The target is a nucleotide-binding protein from Nitrospirota.

Target sequence: MARLNLVIISGLSGSGKSYALKAFEDAGYFCIDNLPPALLPTFVDLCDQQHHEIAKVALGIDIRERVFFSDLVGILERVKMLGHSVQLLFLEAREEVLIRRFSESRRPHPLLPHLPVLEGIRFEKERLTELRRHADRIIDTSDLTVHELGELLAKEFQRESSERRLTISLLTFGYKFGVPYDIDLLFDVRFLKNPFFVPELKPLPGNDPRVRHFVLADPDAHGFIEHVERLLKFLLPLFQQERRSYLTIAIGCTGGRHRSVAIASHLCESLTTLGYEAGLKHRDVDKT

Starting binder sequence: SWIEYLRKLFEEYKDEMSPLEIKQFQRLFEQFDNQHHPRFKIILLMLIKEYIMEVIAEIKAARQ

This is the structural model for those sequences.
């Protein structure tokens, strides 16, 4: 059973719940707005039936109906017992801010539409007291713009998903064209057997399967890759702890066409398999 | 198609739904229409189906 990462969004009317959902949607979450709480188990079951391709979900739970808090808590605990991650986010604002927001939109309070807005706000606060006590994150939106709320949520989400903060760029180059600037790690692979001296391989680039096979068949290539992968396994978590956003790894050979290209291509695949975001750029592959 | 059947069913019972229920269904249909991921689309379809059948059952019970 695949683990879902569920963010449940609740809070006071006028506090910005729809803008929060939009922020999660922009961050790649599957979002459902105004989900009746009773449908939450059905939703989880349906996600399981879809072979677990859905990992990140943000749900707006509408509690404007007379839903007993104990029923909602029981549903959330059942979902957690199935092994899913559930995080309850509660949005609020000061009464005077909510009154101003309702006044600007000229909308009645949804719970008590025939009474002054303040009475609706206070009634809703009372109904949501127990839900608020169980919230994992409470955000007061009184002094936040829509954009600031979105930035806050994006930052909080990125911080909780630390592996998404580091982007690795693999850059290949030829030493005869100069060493690149602004690199973090540099590996020289000129010690590997040179495909340039094999007539069938000389005109081919290092991403051609035949050149790649030749380079990677070298026992020294095998050893080099093994040691570099172990080193990166150690270093990459440490760079993430530094909150580094980018890491550039340069790999060079004489011309930047064969050995460096073959080695970097293999490392890029290895890093991607380990779950890192890795890109590949060959600076000199098309140079004579 | 299943989605068109569910839309017809919604329109048939809409006048007996609460304003909240109407808004919820309209939002779910909108989310279905805007969804590009095939598996999310299937999930939304099935949610609409389960919810509309529940609401209709409540409407029919209230008629008695």
């Amino acid at each position: 059973m695949a683990r879902l990462n569920l963010v449940i969004i609740s809070g006071l009317s006028g506090s910005g719940k729809s803008y929060a959902l939009k922020a999660f949607e922009d961050a790649g979450y599957f979002c459902i707005d105004n989900l009746p709480p009773a449908l939450l188990p059905t939703f989880v079951d349906l996600c399981d039936q879809q072979h677990h391709e859905i990992a990140k979900v943000a749900l707006g739970i509408d509690i404007r109906e007379r839903v007993f808090f104990s029923d909602l808590v029981g549903i959330l605990e059942r979902v957690k017992m199935l092994g899913h991650s559930v995080q309850l986010l509660f949005l609020e604002a000061r009464e005077e801010v909510l009154i101003r927001r309702f006044s600007e939109s000229r909308r009645p309070h949804p719970l008590l539409p025939h009474l002054p807005v303040l009475e609706g706000i206070r009634f809703e606060k009372e109904r949501l007291t127990e839900l608020r006590r169980h919230a994992d994150r409470i955000i007061d939106t009184s002094d936040l713009t829509v954009h600031e709320l979105g930035e806050l949520l994006a930052k909080e989400f990125q911080r909780e998903s630390s592996e998404r903060r580091l982007t690795i760029s693999l850059l290949t180059f030829g030493y005869k064209f100069g060493v690149p600037y602004d690199i973090d790690l540099l590996f020289d692979v000129r010690f590997l057997k040179n495909p340039f001296f094999v007539p069938e391989l000389k005109p081919l680039p290092g991403n051609d399967p035949r050149v790649r096979h030749f380079v990677l068949a070298d026992p020294d290539a095998h050893g080099f890759i093994e040691h570099v992968e172990r080193l990166l396994k150690f270093l990459l978590p440490l760079f993430q702890q530094e909150r580094r956003s980018y890491l550039t790894i340069a790999i060079g050979c004489t011309g930047g066409r064969h050995r460096s290209v073959a080695i970097a291509s293999h490392l890029c695949e290895s890093l991607t398999t380990l779950g890192y975001e890795a890109g590949l750029k060959h600076r000199d592959v098309d140079k004579t | 198609s299943w989605i068109e059947y569910l839309r017809k069913l919604f329109e048939e019972y809409k006048d007996e739904m609460s304003p909240l229920e109407i808004k919820q269904f309209q939002r779910l249909f909108e989310q279905f229409d805007n969804q590009h991921h095939p598996r999310f689309k299937i999930i939304l379809l099935m949610l609409i189906k389960e919810y509309i059948m529940e609401v209709i059952a409540e409407i029919k019970a209230a008629r008695q």

All structures and outcomes here are computed rather than measured, and real binding may differ.

Q: The first mutant carries I42Y and L44V. Binder Ile42 has no steady target contact, while Leu44 rests on target Phe30 and Ile32. How does it compare with the start?

A: The pair is predicted to be neutral, so the start remains the working design. Tyr42 grazes target Gln50, Val44 only brushes target Phe30, and binder Gln31 moves its hydrogen bond from the backbone of target Asp33 to that of Cys31.

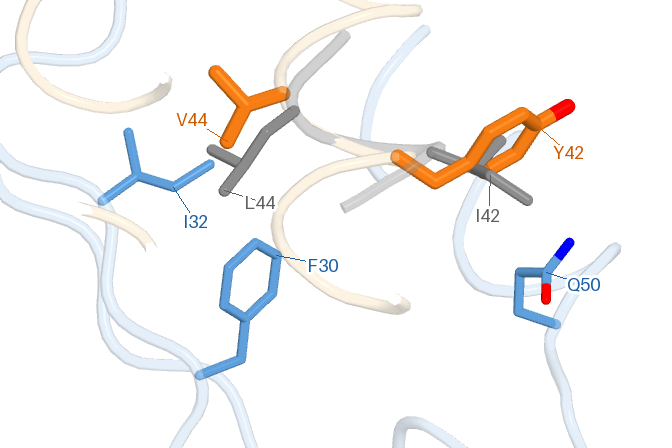
L44V and I42Y are shown with target Phe30, Ile32 and Gln50, with old side chains gray, new ones orange and target residues blue. Throughout, dashed lines are the polar contacts of just the one model drawn; the text counts only contacts that most of the models share.

Q: Binder Arg39 forms a salt bridge with target Glu53, and binder Leu47 lies against target Phe43 and Leu46. What do R39I and L47T do?

A: Predicted binding is weaker, and neither mutation is kept. The mutant cannot be placed reliably, so its contacts are unknown. Losing the salt bridge could matter, as could putting a small, polar threonine against a hydrophobic patch.

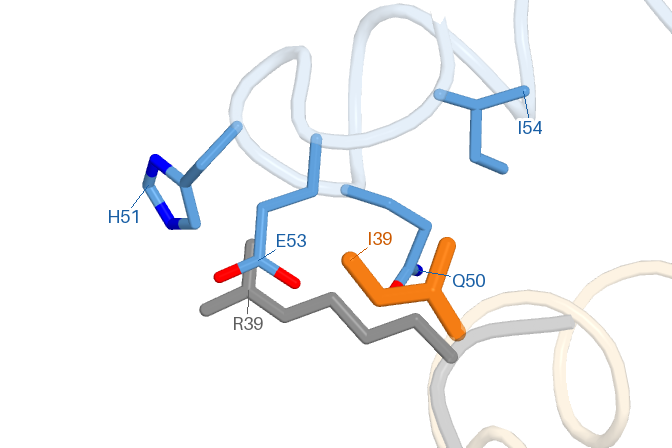
R39I is overlaid on the working design's pose near target Gln50, His51, Glu53 and Ile54.

Q: Binder Leu20 leans on target Arg64 and Glu65. What follows from L20S?

A: Predicted affinity is about the same, and leucine stays. Serine hardly reaches target Arg64, suggesting that packing against these charged residues contributes little.

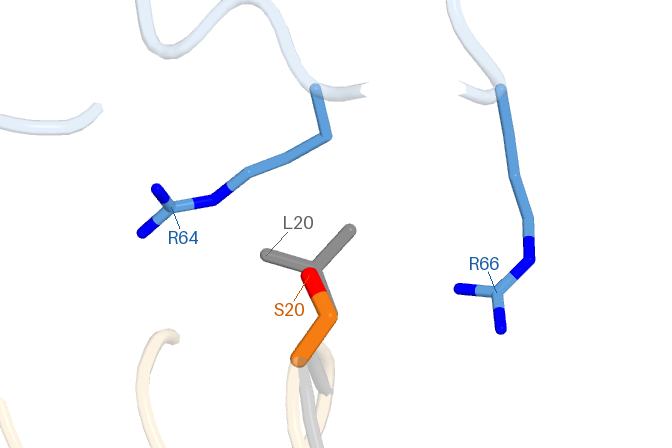
L20S is shown near target Arg64 and Arg66, with the old binder overlaid on the new pose.

Q: L20Y replaces that same leucine, while R39Q replaces the arginine paired with target Glu53. How does this mutant fare?

A: The calculation has no clear preference, so the working design stands. Tyr20 contacts target Glu65, and Gln39 meets target Glu53 without a charge pair. The salt bridge appears dispensable.

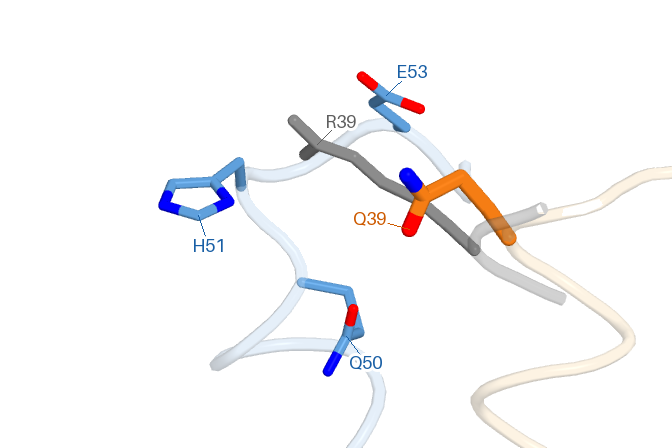
R39Q is shown with target Gln50, His51 and Glu53.

Q: Binder Phe40 touches target Phe30 and Ile54, and binder Leu47 touches target Phe43 and Leu46. What happens with F40L and L47H?

A: This mutant is a poorer predicted binder and is set aside. No dependable bound arrangement emerges. Polar histidine may suit the hydrophobic patch badly, although its effect cannot be separated from that of F40L.

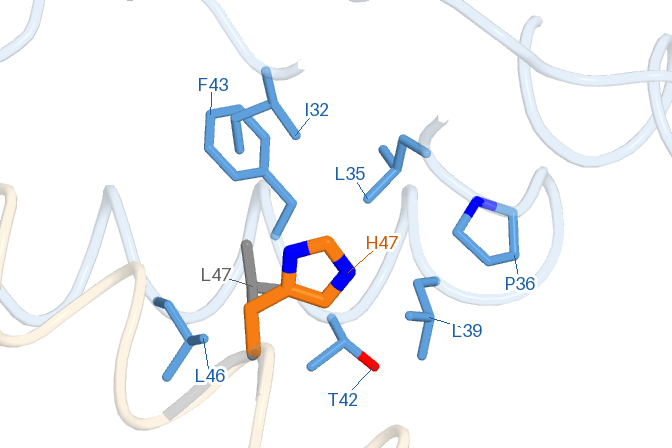
L47H is overlaid on the working design's pose among target residues including Leu39, Phe43 and Leu46.

Q: F40A removes the ring beside target Phe30 and Ile54, and E54Q alters a glutamate that skims target Leu39. What is the result?

A: Predicted binding is essentially unchanged, and neither is adopted. Ala40 still meets target Phe30, while Gln54 lightly touches target Ala38 and Leu39. Binder position 40 does not seem to need a large hydrophobic group.

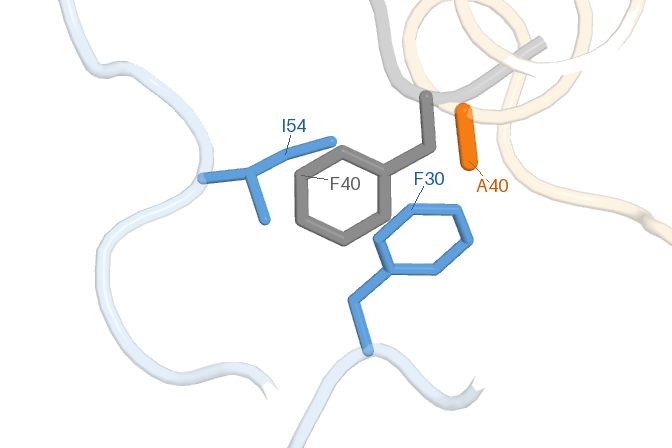
F40A is shown with target Phe30 and Ile54.

Q: Binder Gln24 sits against target Pro36, and binder Arg39 pairs with target Glu53. What about Q24E with R39I?

A: The combination is predicted to be neutral and is not kept. Glu24 stays on target Pro36, and Ile39 fits against target Gln50, Glu53 and Ile54. Tolerance of R39I here points to L47T as the likelier cause of the second mutant's decline.

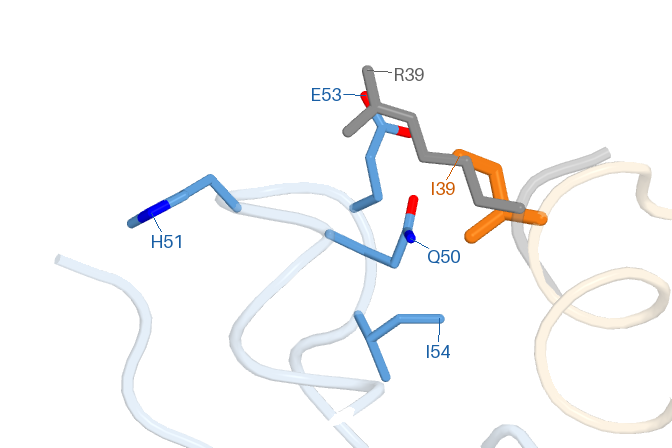
R39I is shown with target Gln50, His51, Glu53 and Ile54.

Q: Binder Glu54 just reaches target Leu39. Does shortening it through E54D matter?

A: Predicted affinity hardly moves, and glutamate stays. Asp54 has no steady target contact, and binder Ile43 loses its contact with target Phe30. Position 54 is probably peripheral.

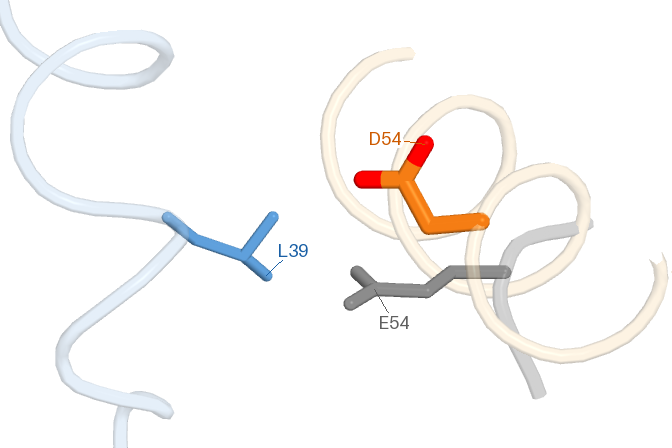
E54D is shown with target Leu39.

Q: Gln35, in a binder loop, brushes target Phe30, while binder Phe40 rests on target Phe30 and Ile54. How do Q35M and F40M perform?

A: They are neither favored nor disfavored, and are left behind. Met35 makes no steady contact, but Met40 reaches target Phe30, Ile32, Phe43 and Ile54. Binder His37 gains target Phe30 as binder Ile43 loses it, and binder Leu47 gains target Thr42. The contacts do not explain why this broader packing brings no advantage.

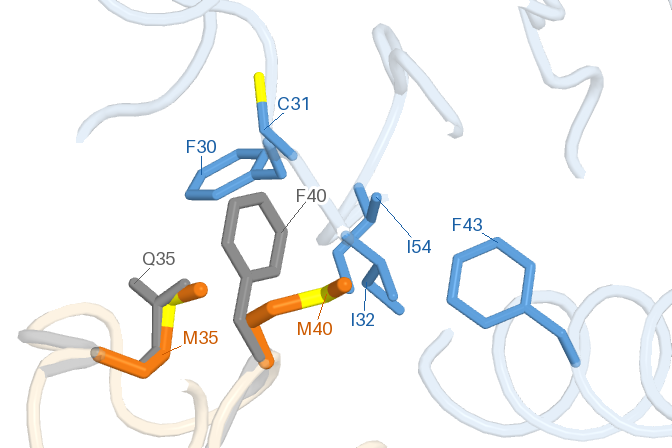
F40M and Q35M are shown near target Phe30, Ile32, Phe43 and Ile54, with the old binder overlaid on the new pose.

Q: R39V replaces the partner of target Glu53, and F40K replaces the ring on target Phe30 and Ile54. What is their joint effect?

A: Predicted affinity increases, and this mutant becomes the working design. Val39 nestles against target Gln50, Glu53 and Ile54. Lys40 retains the contacts with target Phe30 and Ile54, plausibly through its hydrocarbon stem. The pair may fit this partly polar surface better, but neither mutation can be credited alone.

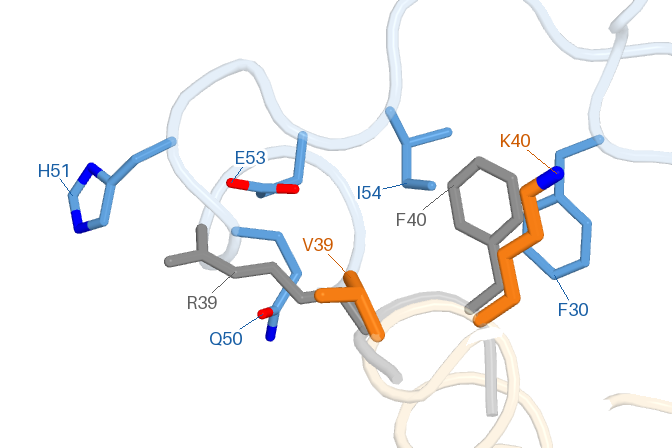
R39V and F40K are shown with target Phe30, Gln50, Glu53 and Ile54.

Q: Binder Glu50 lies against target Thr42. What does the charge reversal E50R do?

A: It is predicted to be neutral, so glutamate remains. Arg50 touches the same threonine, suggesting that charge matters little beside this uncharged residue.

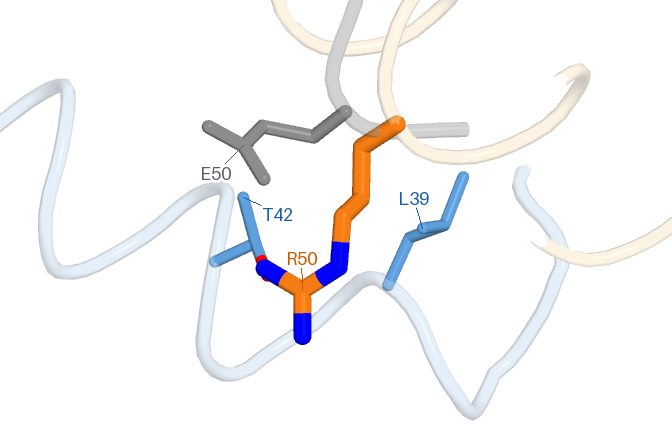
E50R is shown with target Leu39 and Thr42.

Q: Binder Gln24 contacts target Pro36. How does Q24V compare?

A: The mutant is a comparable predicted binder and is not carried forward. Val24 keeps the proline contact. Binder Leu44 gains packing with target Phe30, while binder Gln31 loses packing with target Ile32 and Asp33, changes that may offset each other.

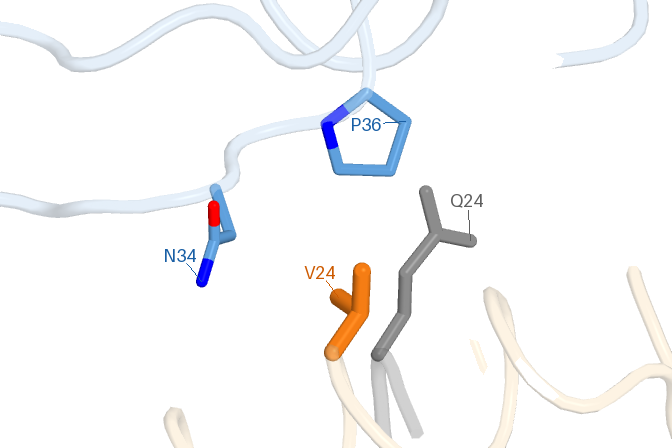
Q24V is shown with target Asn34 and Pro36.

Q: Binder Arg27 forms a salt bridge with target Asp33, and binder Lys40 touches target Phe30 and Ile54. What comes of R27S and K40R?

A: The calculation favors the pair, and both enter the working design. Ser27 touches and hydrogen-bonds to target Asn34. Arg40 stays on target Phe30 and hydrogen-bonds to the backbone of target Gly28, while binder Gln31 loses contact with target Ile32. The new bonds may outweigh the lost salt bridge, though each mutation's share is unknown.

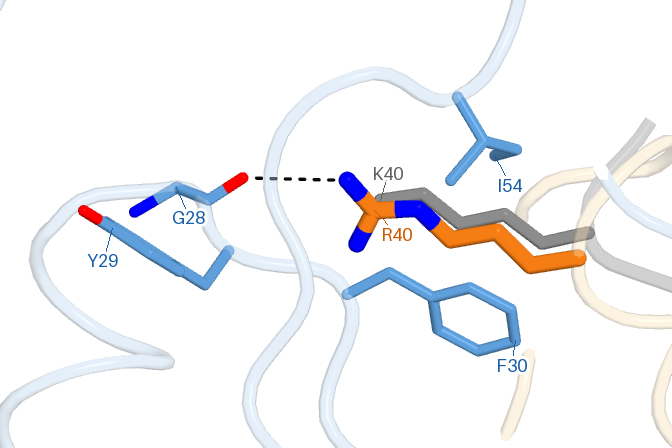
K40R is shown with target Gly28, Tyr29, Phe30 and Ile54.

Q: Binder Ile42 still lacks a steady target contact. What does I42Y do by itself?

A: It is predicted to be beneficial and is kept. Tyr42 only grazes target Gln50, which hardly explains the gain. In the first mutant, L44V or the different surrounding sequence may have masked its effect.

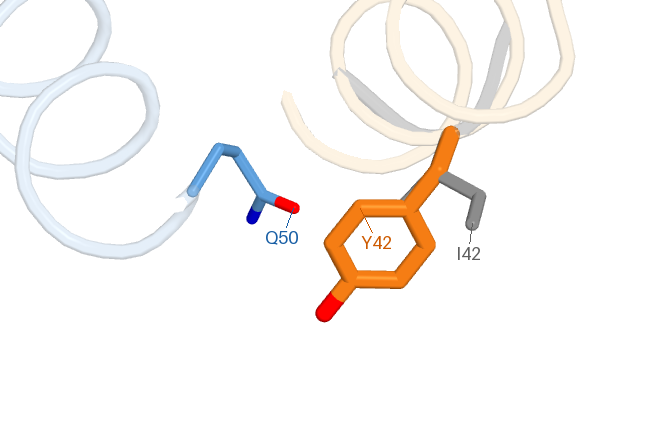
I42Y is shown with target Gln50.

Q: Binder Lys23 forms a salt bridge with target Asp62 but sits near the like charge of target Arg64. What does K23D bring?

A: Predicted binding stays about level, and lysine is retained. Asp23 lightly touches target Asn34 and Arg64, and binder Ser27 loses its hydrogen bond to target Asn34. Relief of repulsion may balance the loss of that bond and the salt bridge.

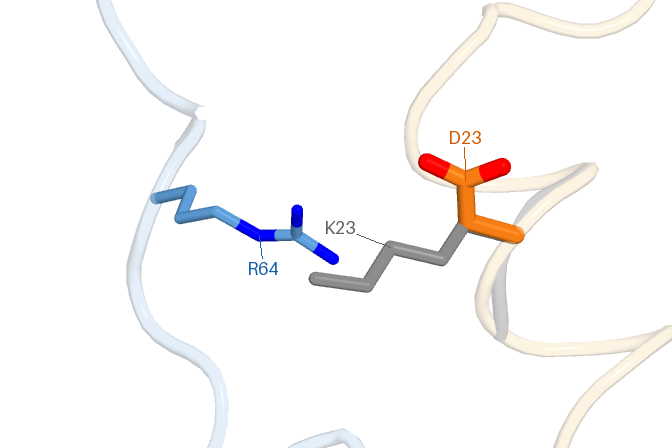
K23D is shown near target Arg64, with the old binder overlaid on the new pose.

The best design overall carries R27S, R39V, F40R and I42Y. It is a far better predicted binder than the start, with a confidently modelled interface.

Final sequence: SWIEYLRKLFEEYKDEMSPLEIKQFQSLFEQFDNQHHPVRKYILLMLIKEYIMEVIAEIKAARQ

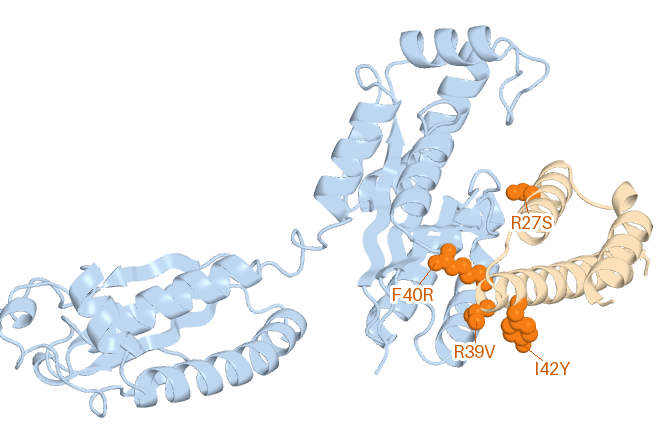
The final complex has the target in pale blue and the binder in pale orange, with side chains that differ from the start as orange spheres.

The predictions favor a hydrophobic face on the binder's third helix. Binder Ile43, Leu44, Met46 and Leu47 cover the patch around target Phe30, Ile32, Phe43 and Leu46, while binder Tyr51 lies on target Pro36 and Leu39. On the same helix, the favored combination has a compact valine at 39, an arginine at 40 that reaches the target backbone, and a tyrosine at 42.

On the second helix, the favored design uses polar side chains: binder Ser27 and Gln31 hydrogen-bond to target Asn34 and the Asp33 backbone, respectively. Binder positions 20, 23, 24, 50 and 54 tolerate the replacements tried, and the starting salt bridges at 27 and 39 need not be preserved. The main thing to avoid appears to be a polar residue at binder position 47, since both mutants carrying one are disfavored, although each also has a second mutation.